# Binding the strand edge of a *Streptomyces* nucleoside 2-deoxyribosyltransferase domain

A binder at this site must cover a chemically mixed surface. Nonpolar side chains lie among histidines, charged residues and accessible backbone groups, and burying any of the polar groups costs water contacts that the binder has to replace. The target is a nucleoside 2-deoxyribosyltransferase domain-containing protein from *Streptomyces*, and the binder is a helical miniprotein of 67 residues.

Target sequence: MRYVEAPEEFTGPGLCLFLAGGISDCPDWQKTTTAALDDLDVTVFNPRRNHFPVHAPNAEAAQVAWEYSHLRRADLVMFWFPDSPSSHQPIALYELGMAAASQATDLIVGADLGYVRRTNVVAQLEHACPGLHVHATFADTIASCRTAIRTAR

Starting binder: NDIIDEIEAEPDLEAAIELAQEELVKVQRAFEAAGEDDPEKQQELDDLGGQLYIKLLQLRRERRRQQ

Folding the sequences together gives this model.
């Protein structure tokens, strides 16, 4: 597994996975996911930064640009919506809508049963991606993601 | 599973994709309807949904290769 964290750019070949989902006020499920994929031949894009530069001008615009280019490069996107009472995770919902409409990238989607917008996620994806399965647990979402990587050619 | 075998036996790629999609919609709806009140059913449907979805991804990858 190759690990690429924002703002590092990746221009290499191979299967690329983008980790989309809750960041602010959410558990660091991205770290757990990267550890669970360590044995696989995959490049993992993590938008969740260990160190955010508090004084960098245009940091949000740079982050959005990085996320956009790496979402477009990704062959597979894992979406996870943890249960976070303080956050509806609006950026993750927006990115899910964009990814679902493109039809160009394979999606693995999970949303905790306690996630306040789970019903909306399921209903929207029934229209945008008929047949996309939305997992209820993080463990099942990771397992599906591992299988999708192993069966990708 | 009988539905996975049926999808694999379908010789028309677009028809196989549509069959997988239709079944997954039913499975997802049944999964949401079962809820936390029936955890055994919920797990059975999540397992089936996951297996069907991986098959659907494989079919879609094959379609992209043919285009």
């Amino acid at each position: 597994m190759r690990y690429v964290e924002a703002p590092e750019e990746f221009t290499g070949p191979g299967l690329c996975l983008f980790l989309a989902g809750g960041i602010s006020d959410c558990p660091d499920w991205q770290k757990t996911t990267t550890a669970a994929l360590d044995d696989l031949d995959v490049t993992v894009f993590n938008p969740r930064r260990n160190h955010f530069p508090v004084h960098a001008p245009n940091a949000e615009a740079a982050q959005v640009a990085w996320e956009y280019s790496h979402l477009r490069r990704a062959d597979l996107v894992m979406f996870w919506f943890p249960d976070s009472p303080s956050s509806h995770q609006p950026i993750a919902l927006y990115e899910l809508g964009m990814a679902a409409a493109s039809q160009a990238t394979d999606l693995i989607v999970g949303a905790d049963l306690g996630y306040v917008r789970r019903t909306n996620v399921v209903a929207q994806l029934e229209h945008a991606c008929p047949g996309l399965h939305v997992h209820a647990t993080f463990a099942d979402t990771i397992a599906s993601c591992r299988t999708a990587i192993r069966t990708a050619r | 599973n009988d539905i996975i075998d049926e999808i694999e036996a379908e010789p028309d790629l677009e028809a196989a994709i549509e069959l997988a999609q239709e079944e997954l919609v039913k499975v997802q709806r049944a999964f949401e309807a079962a809820g936390e009140d029936d955890p055994e059913k919920q797990q059975e449907l999540d397992d089936l949904g996951g297996q069907l979805y991986i098959k659907l991804l494989q079919l879609r990858r094959e379609r992209r290769r043919q285009q």

All structures here are predicted, and the effect of each change is inferred from those models rather than measured. The binder's second and third helices face the target. Each candidate carries changes to the parent, the best binder so far, and is compared with it.

## The flanks and the P130–G131 loop

The first candidate combines R29Y and L57F. In the parent, R29 of helix 2 forms a salt bridge with the target's E126, and L57 of helix 3 rests against the target's D106. The predicted effect is strongly negative, and the starting design is kept. No reliable binding pose emerges, so neither the loss of charge nor the added aromatic bulk can be singled out.

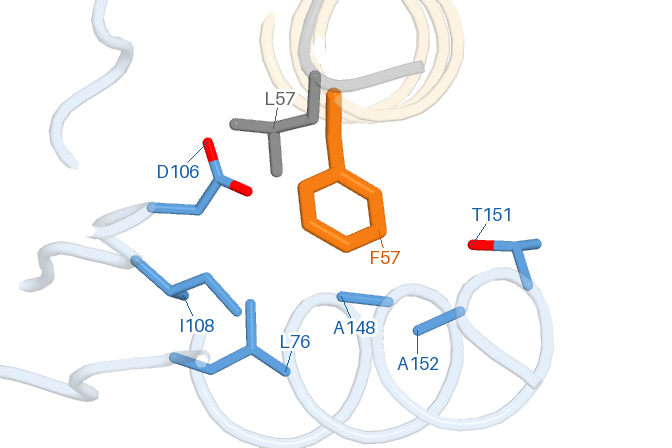
L57F near target D106, I108 and A148, with the old side chain in gray, the new one in orange and the target's residues in blue. Each close-up shows one of several predicted models, with close polar atoms joined by dashes; the description keeps to bonds found in a majority of the models.

V25I enlarges a helix 2 side chain that lies against the target's P130. Predicted affinity is essentially unchanged, and the change is not kept. Isoleucine touches the same proline, so its extra carbon apparently finds little more to cover.

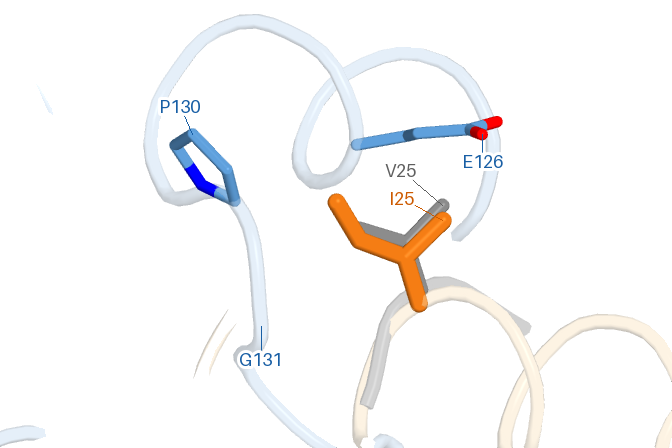
V25I beside target E126, P130 and G131.

Next door, L24S replaces a leucine that contacts the target's G131. Predicted affinity is much higher, and this candidate becomes the parent. Serine stays against G131 and adds a hydrogen bond to its backbone, while the binder's D46 gains one to the backbone of target A136. Glycine leaves its main chain accessible, and a small hydroxyl group probably suits that polar surface better than leucine does.

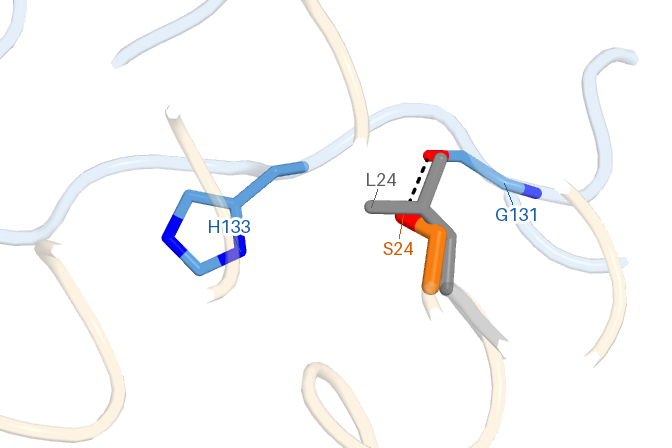
L24S with target G131 and H133.

The next candidate makes S24P, E36D and L56F. The binder's S24 and L56 both meet target G131, and its loop residue E36 lies against target L113. The predicted effect is negative and large, so the parent stands. Proline remains by G131 without the hydrogen bond, the shorter aspartate hardly reaches L113, and phenylalanine has no lasting contact. Losing the serine hydroxyl is a plausible cause, but proline can also distort a helix, and the three changes are not separated.

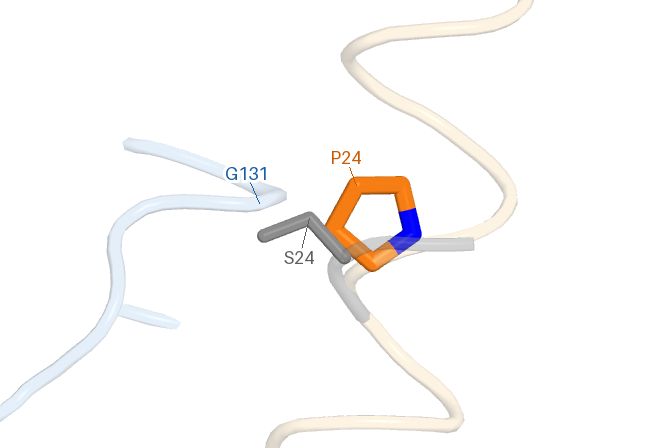
S24P beside target G131.

A9D, Q21K and Q42K are spread over all three binder helices. A9 has no regular target contact, Q21 lies on the target's P130, and Q42 grazes its L113. The predicted effect is neutral, and none is retained. Each new residue touches much what the old one did, suggesting that the added charges find no partners.

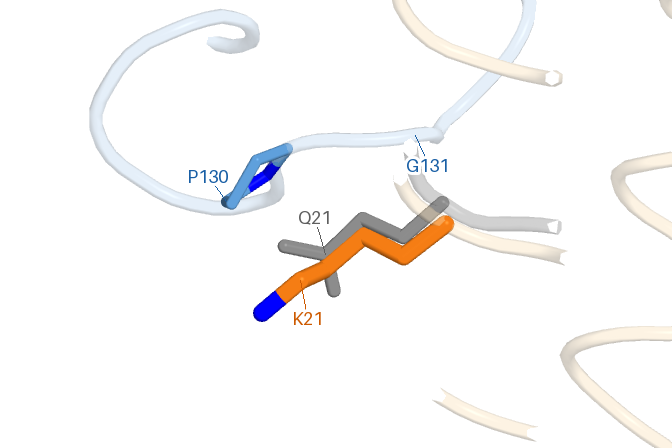
Q21K near target P130 and G131.

## The strands and their surroundings

Q28R, E32Y and Y53R alter the middle of the interface. The binder's Q28 hydrogen-bonds to target H133 and the backbone of V134, and its E32 pairs with target R118 while touching V122. Its Y53 lies across target L107, I108, G131 and L132, with a hydrogen bond to the L107 backbone. Predicted affinity is far lower, and the candidate is discarded. The model cannot place it with confidence. Removing an amide, an ion pair and a well-seated ring together probably disrupts the fit, though their shares are unknown.

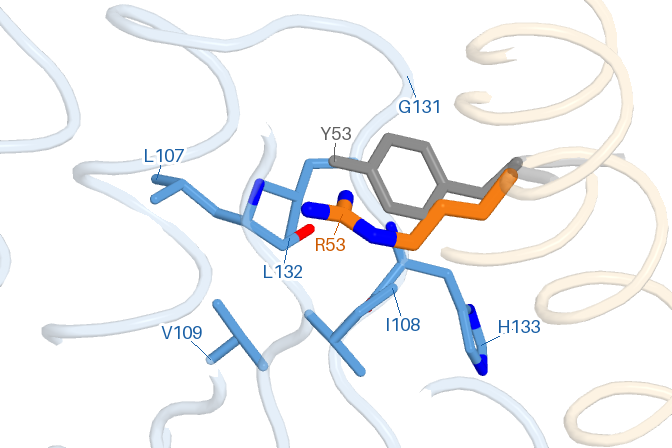
Y53R laid onto the parent's pose, with target L107, I108, L132 and H133.

D37A removes a charge from the binder loop between helices 2 and 3, at a residue with no persistent target contact. Predicted affinity holds level, and the parent is retained. Alanine likewise stays clear of the target.

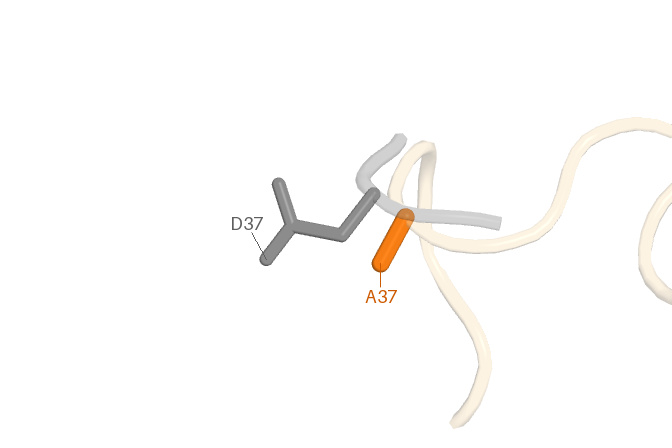
D37A, with no target residue close enough to be drawn.

## Helix 2 and the target's 126–136 segment

Q21E puts an acid where the binder's glutamine touches target P130. The predicted effect is negligible, and glutamine stays. Glutamate keeps the contact, as lysine did, so the proline seems to meet the side chain's carbon stem with little regard for the charge at its tip.

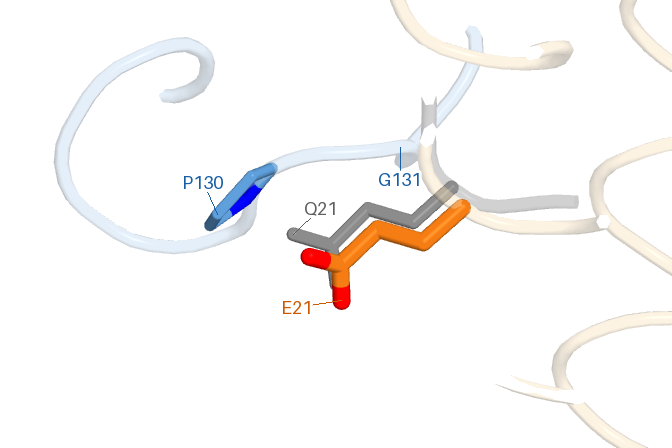
Q21E near target P130 and G131.

V25L revisits the binder's valine on target P130. Again predicted affinity is about the same, and the change is dropped. Leucine leans on the target's E126 instead, apparently trading one modest contact for another.

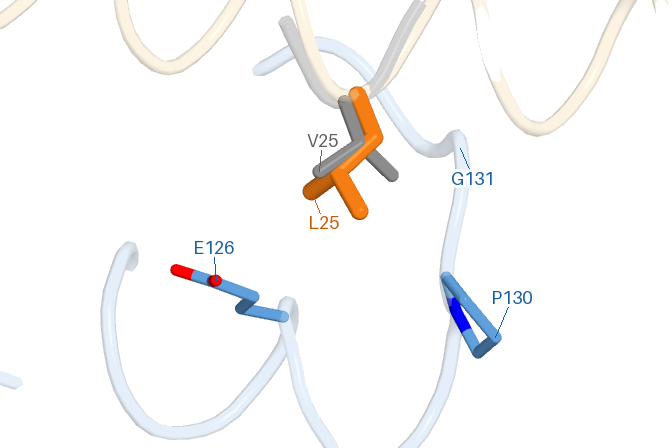
V25L with target E126, P130 and G131.

V25I now appears with F31V. In the parent, V25 touches target P130, and F31 sits against target H133 and A136. The predicted effect is positive, and both changes pass into a new parent. Each new side chain only brushes the target, but the binder's Q28 now fits against target V122 and V134, and its Q42 against L113. Removing the ring may let the helix settle differently. The earlier neutral result for V25I points toward F31V, although that test preceded S24 and F31V is never tried alone.

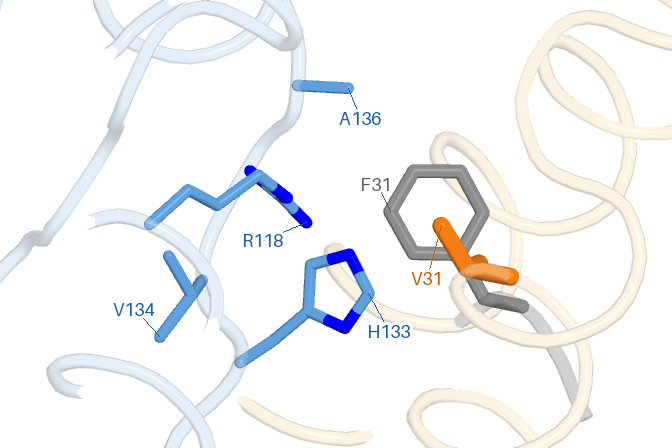
F31V with target R118, H133, V134 and A136.

L19I swaps isomers at a helix 2 position that makes no regular contact with the target. Predicted affinity does not shift appreciably, so leucine remains. Isoleucine is equally uninvolved in the interface.

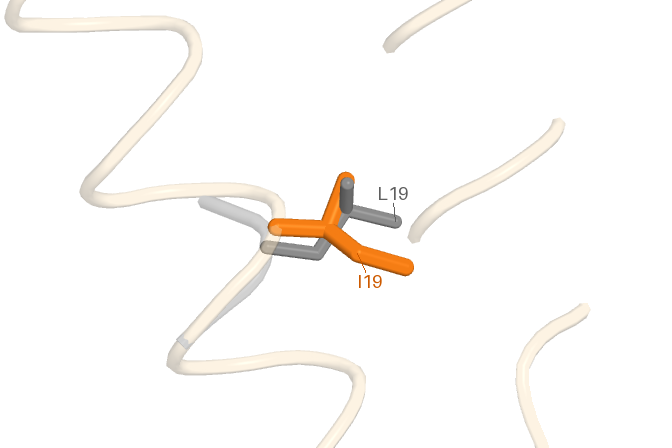
L19I, with no target residue near enough to be drawn.

## The H133 region and the charged rim

G49Y introduces a large ring in helix 3, where the binder's glycine just grazes target H133. Here predicted affinity is much lower, and the parent is kept. No trustworthy pose is found. The likely explanation is steric: glycine's slight contact may reflect a close approach that leaves no room for tyrosine.

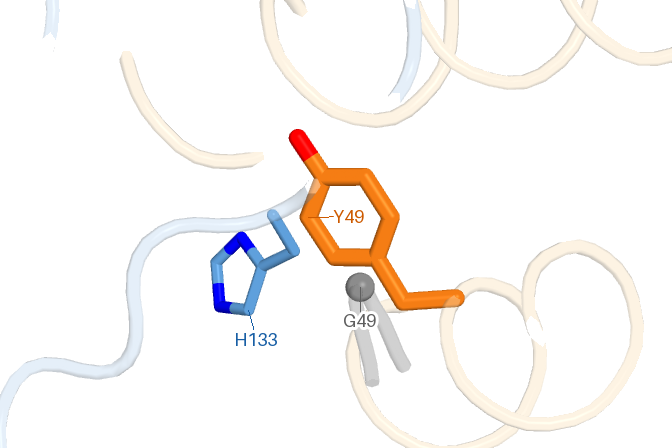
G49Y beside target H133.

R29A and R64K change two binder arginines, the first paired with target E126 and the second only fleetingly near target D106. The predicted effect is neutral, and neither is adopted. Neither new residue holds a target contact. The salt bridge to E126 therefore appears dispensable, perhaps because water competes well for such charges at the rim.

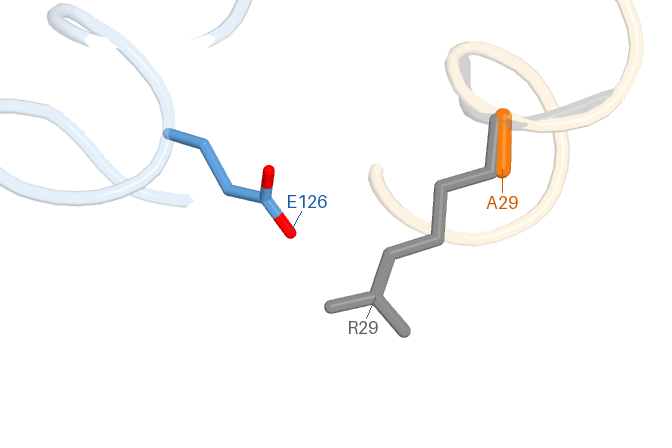
R29A with target E126.

R29L is then combined with D46F. Besides the R29 pairing with E126, this affects an aspartate in helix 3 that hydrogen-bonds to target H133, H135 and the backbone of A136, despite lying near the target's acidic D140. Predicted affinity is lower, and the candidate is set aside. Leucine scarcely reaches E126. Phenylalanine covers H133 and A136 and keeps its own main-chain bond to H133, but the aspartate's side-chain bonds are gone, as is the binder's Q28 bond to target V134. Since alanine was tolerated at 29, the lost network at 46 is the likelier cause.

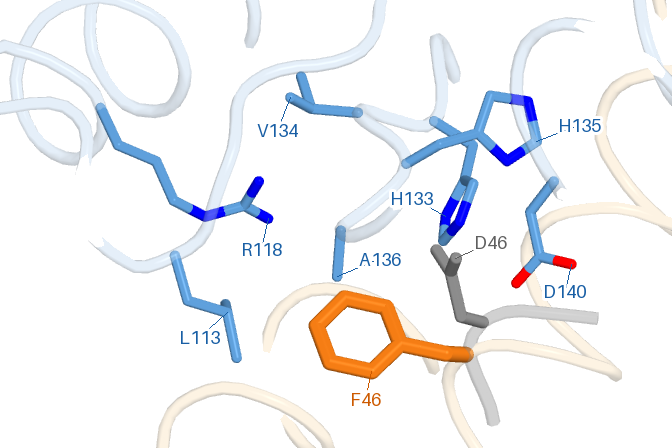
D46F among target H133, H135, A136 and D140.

## Helix 3 and the ends of the site

Q42R and R61W lie toward opposite ends of helix 3. Q42 rests on target L113, while R61 forms a salt bridge with target D106 and touches A152. There is no clear predicted effect, and the parent continues. Arginine keeps the L113 contact. Tryptophan hydrogen-bonds to D106 and spreads over target A148, T151 and A152, but the binder's D46 loses its bond to target H135. Gains and losses may cancel.

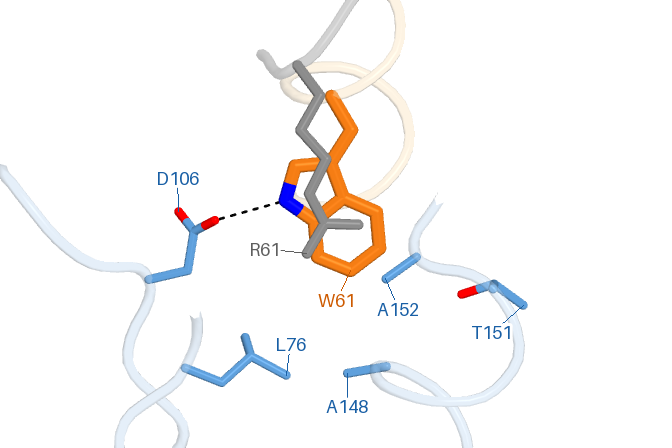
R61W with target D106, A148, T151 and A152.

R29I and L57E replace the binder's arginine at target E126 and its leucine against target D106. The predicted effect is strongly negative, and both are rejected. Isoleucine makes no steady contact, and the new glutamate brings its negative charge close to that of D106. Given the tolerance for alanine at 29, repulsion and the loss of leucine's packing at 57 are the more probable explanation.

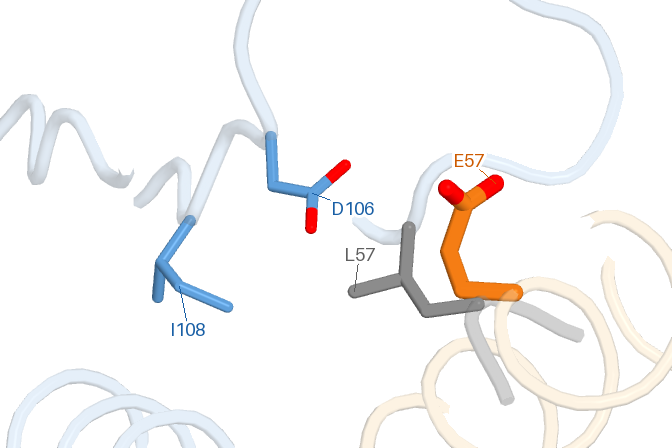
L57E beside target D106 and I108.

S24M, Q28G and E32R run along one face of helix 2. The parent's S24 bonds to the backbone of target G131, Q28 to target H133 and V134, and E32 to target R118. Predicted affinity is far lower, leaving the parent in place. The model gives no dependable pose. The changes remove a hydroxyl and an amide and put a positive charge where it would face R118; any of these could contribute.

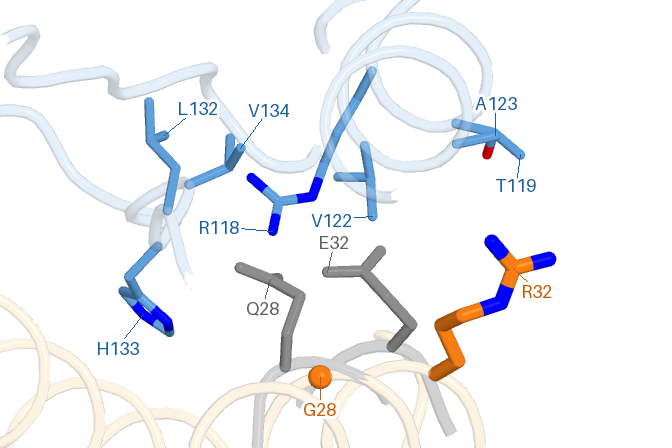
E32R and Q28G laid onto the parent's pose, with target R118, V122, H133 and V134.

Q43E converts a helix 3 amide that hydrogen-bonds to target D140 into an acid. Predicted affinity is little changed, and Q43 is retained. The bond gives way to two neighboring negative charges, and the contacts do not explain why this costs so little.

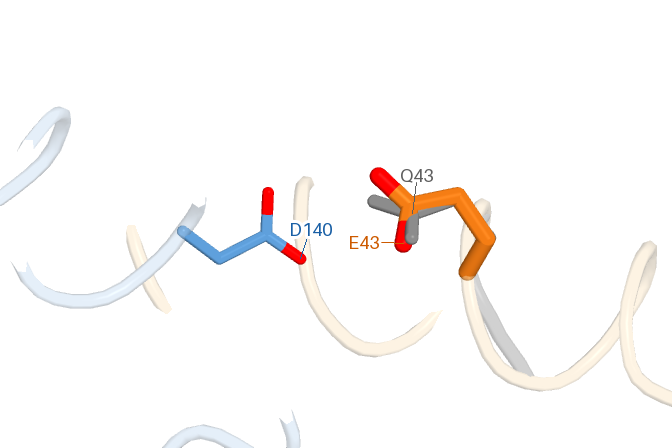
Q43E with target D140.

Q21K, Q42L and R61W are made together. In the parent, Q21 touches target P130, Q42 touches target L113, and R61 engages target D106 and A152. Predicted affinity is higher, and all three are carried forward. Lysine stays on P130, and leucine reaches both L113 and A136. Tryptophan again bonds to D106 and covers A148, T151 and A152, while the binder's Q58 gains a hydrogen bond to target T151. Q21K and R61W each appeared in neutral candidates, so a nonpolar residue at 42 may make the difference, but it could depend on its companions.

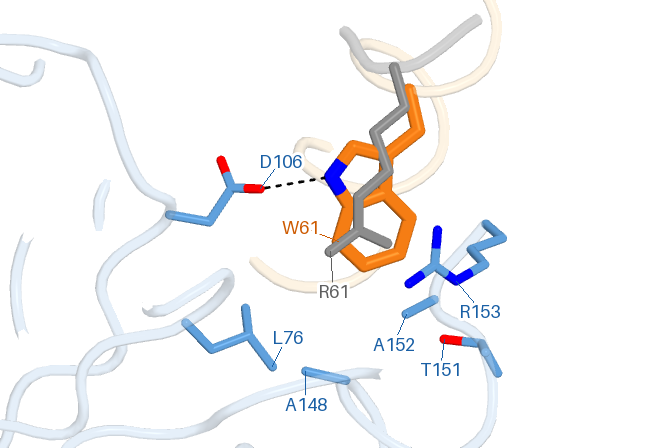
R61W among target D106, A148, T151, A152 and R153.

## The assembled interface

This candidate is the best overall. It carries Q21K, L24S, V25I, F31V, Q42L and R61W, with a confidently modelled interface and a predicted affinity much higher than that of the starting design.

Final binder: NDIIDEIEAEPDLEAAIELAKEESIKVQRAVEAAGEDDPEKLQELDDLGGQLYIKLLQLRWERRRQQ

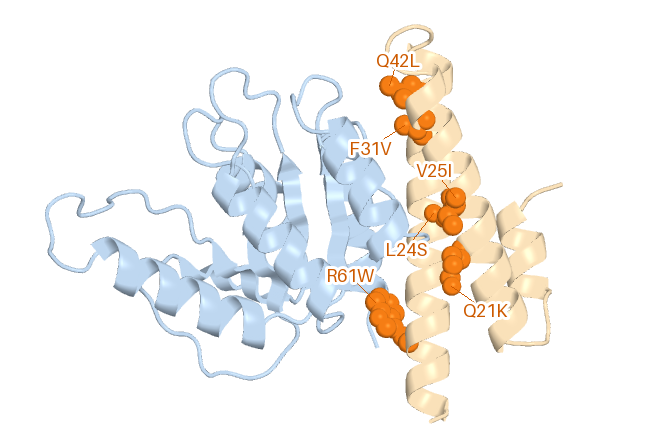
The final complex, with the target in pale blue, the binder in pale orange and the side chains that differ from the start as orange spheres.

The predictions favor a binder that satisfies the target's polar groups from G131 to A136. The clearest evidence is for serine at binder position 24, which bonds to the G131 backbone. The models also support an amide at 28 for target H133 and V134, an aspartate at 46 for H133, H135 and A136, a glutamate at 32 opposite R118, and a tyrosine at 53 along L107 and I108. These four are changed only in combinations, so their individual weights remain uncertain.

Around this center, the favored design places leucine at binder position 42 against target L113 and A136, leucine at 57 beside D106, and tryptophan at 61 over A148, T151 and A152. It has valine rather than a ring at 31 and keeps glycine at 49. Binder positions 21, 25 and 43 tolerate the substitutions tried, and the salt bridge from 29 appears optional.

The predictions argue against bulk at binder position 49 and, less directly, against an acid at 57, a positive charge at 32, or nonpolar replacements for the hydrogen-bonding side chains at 24 and 46.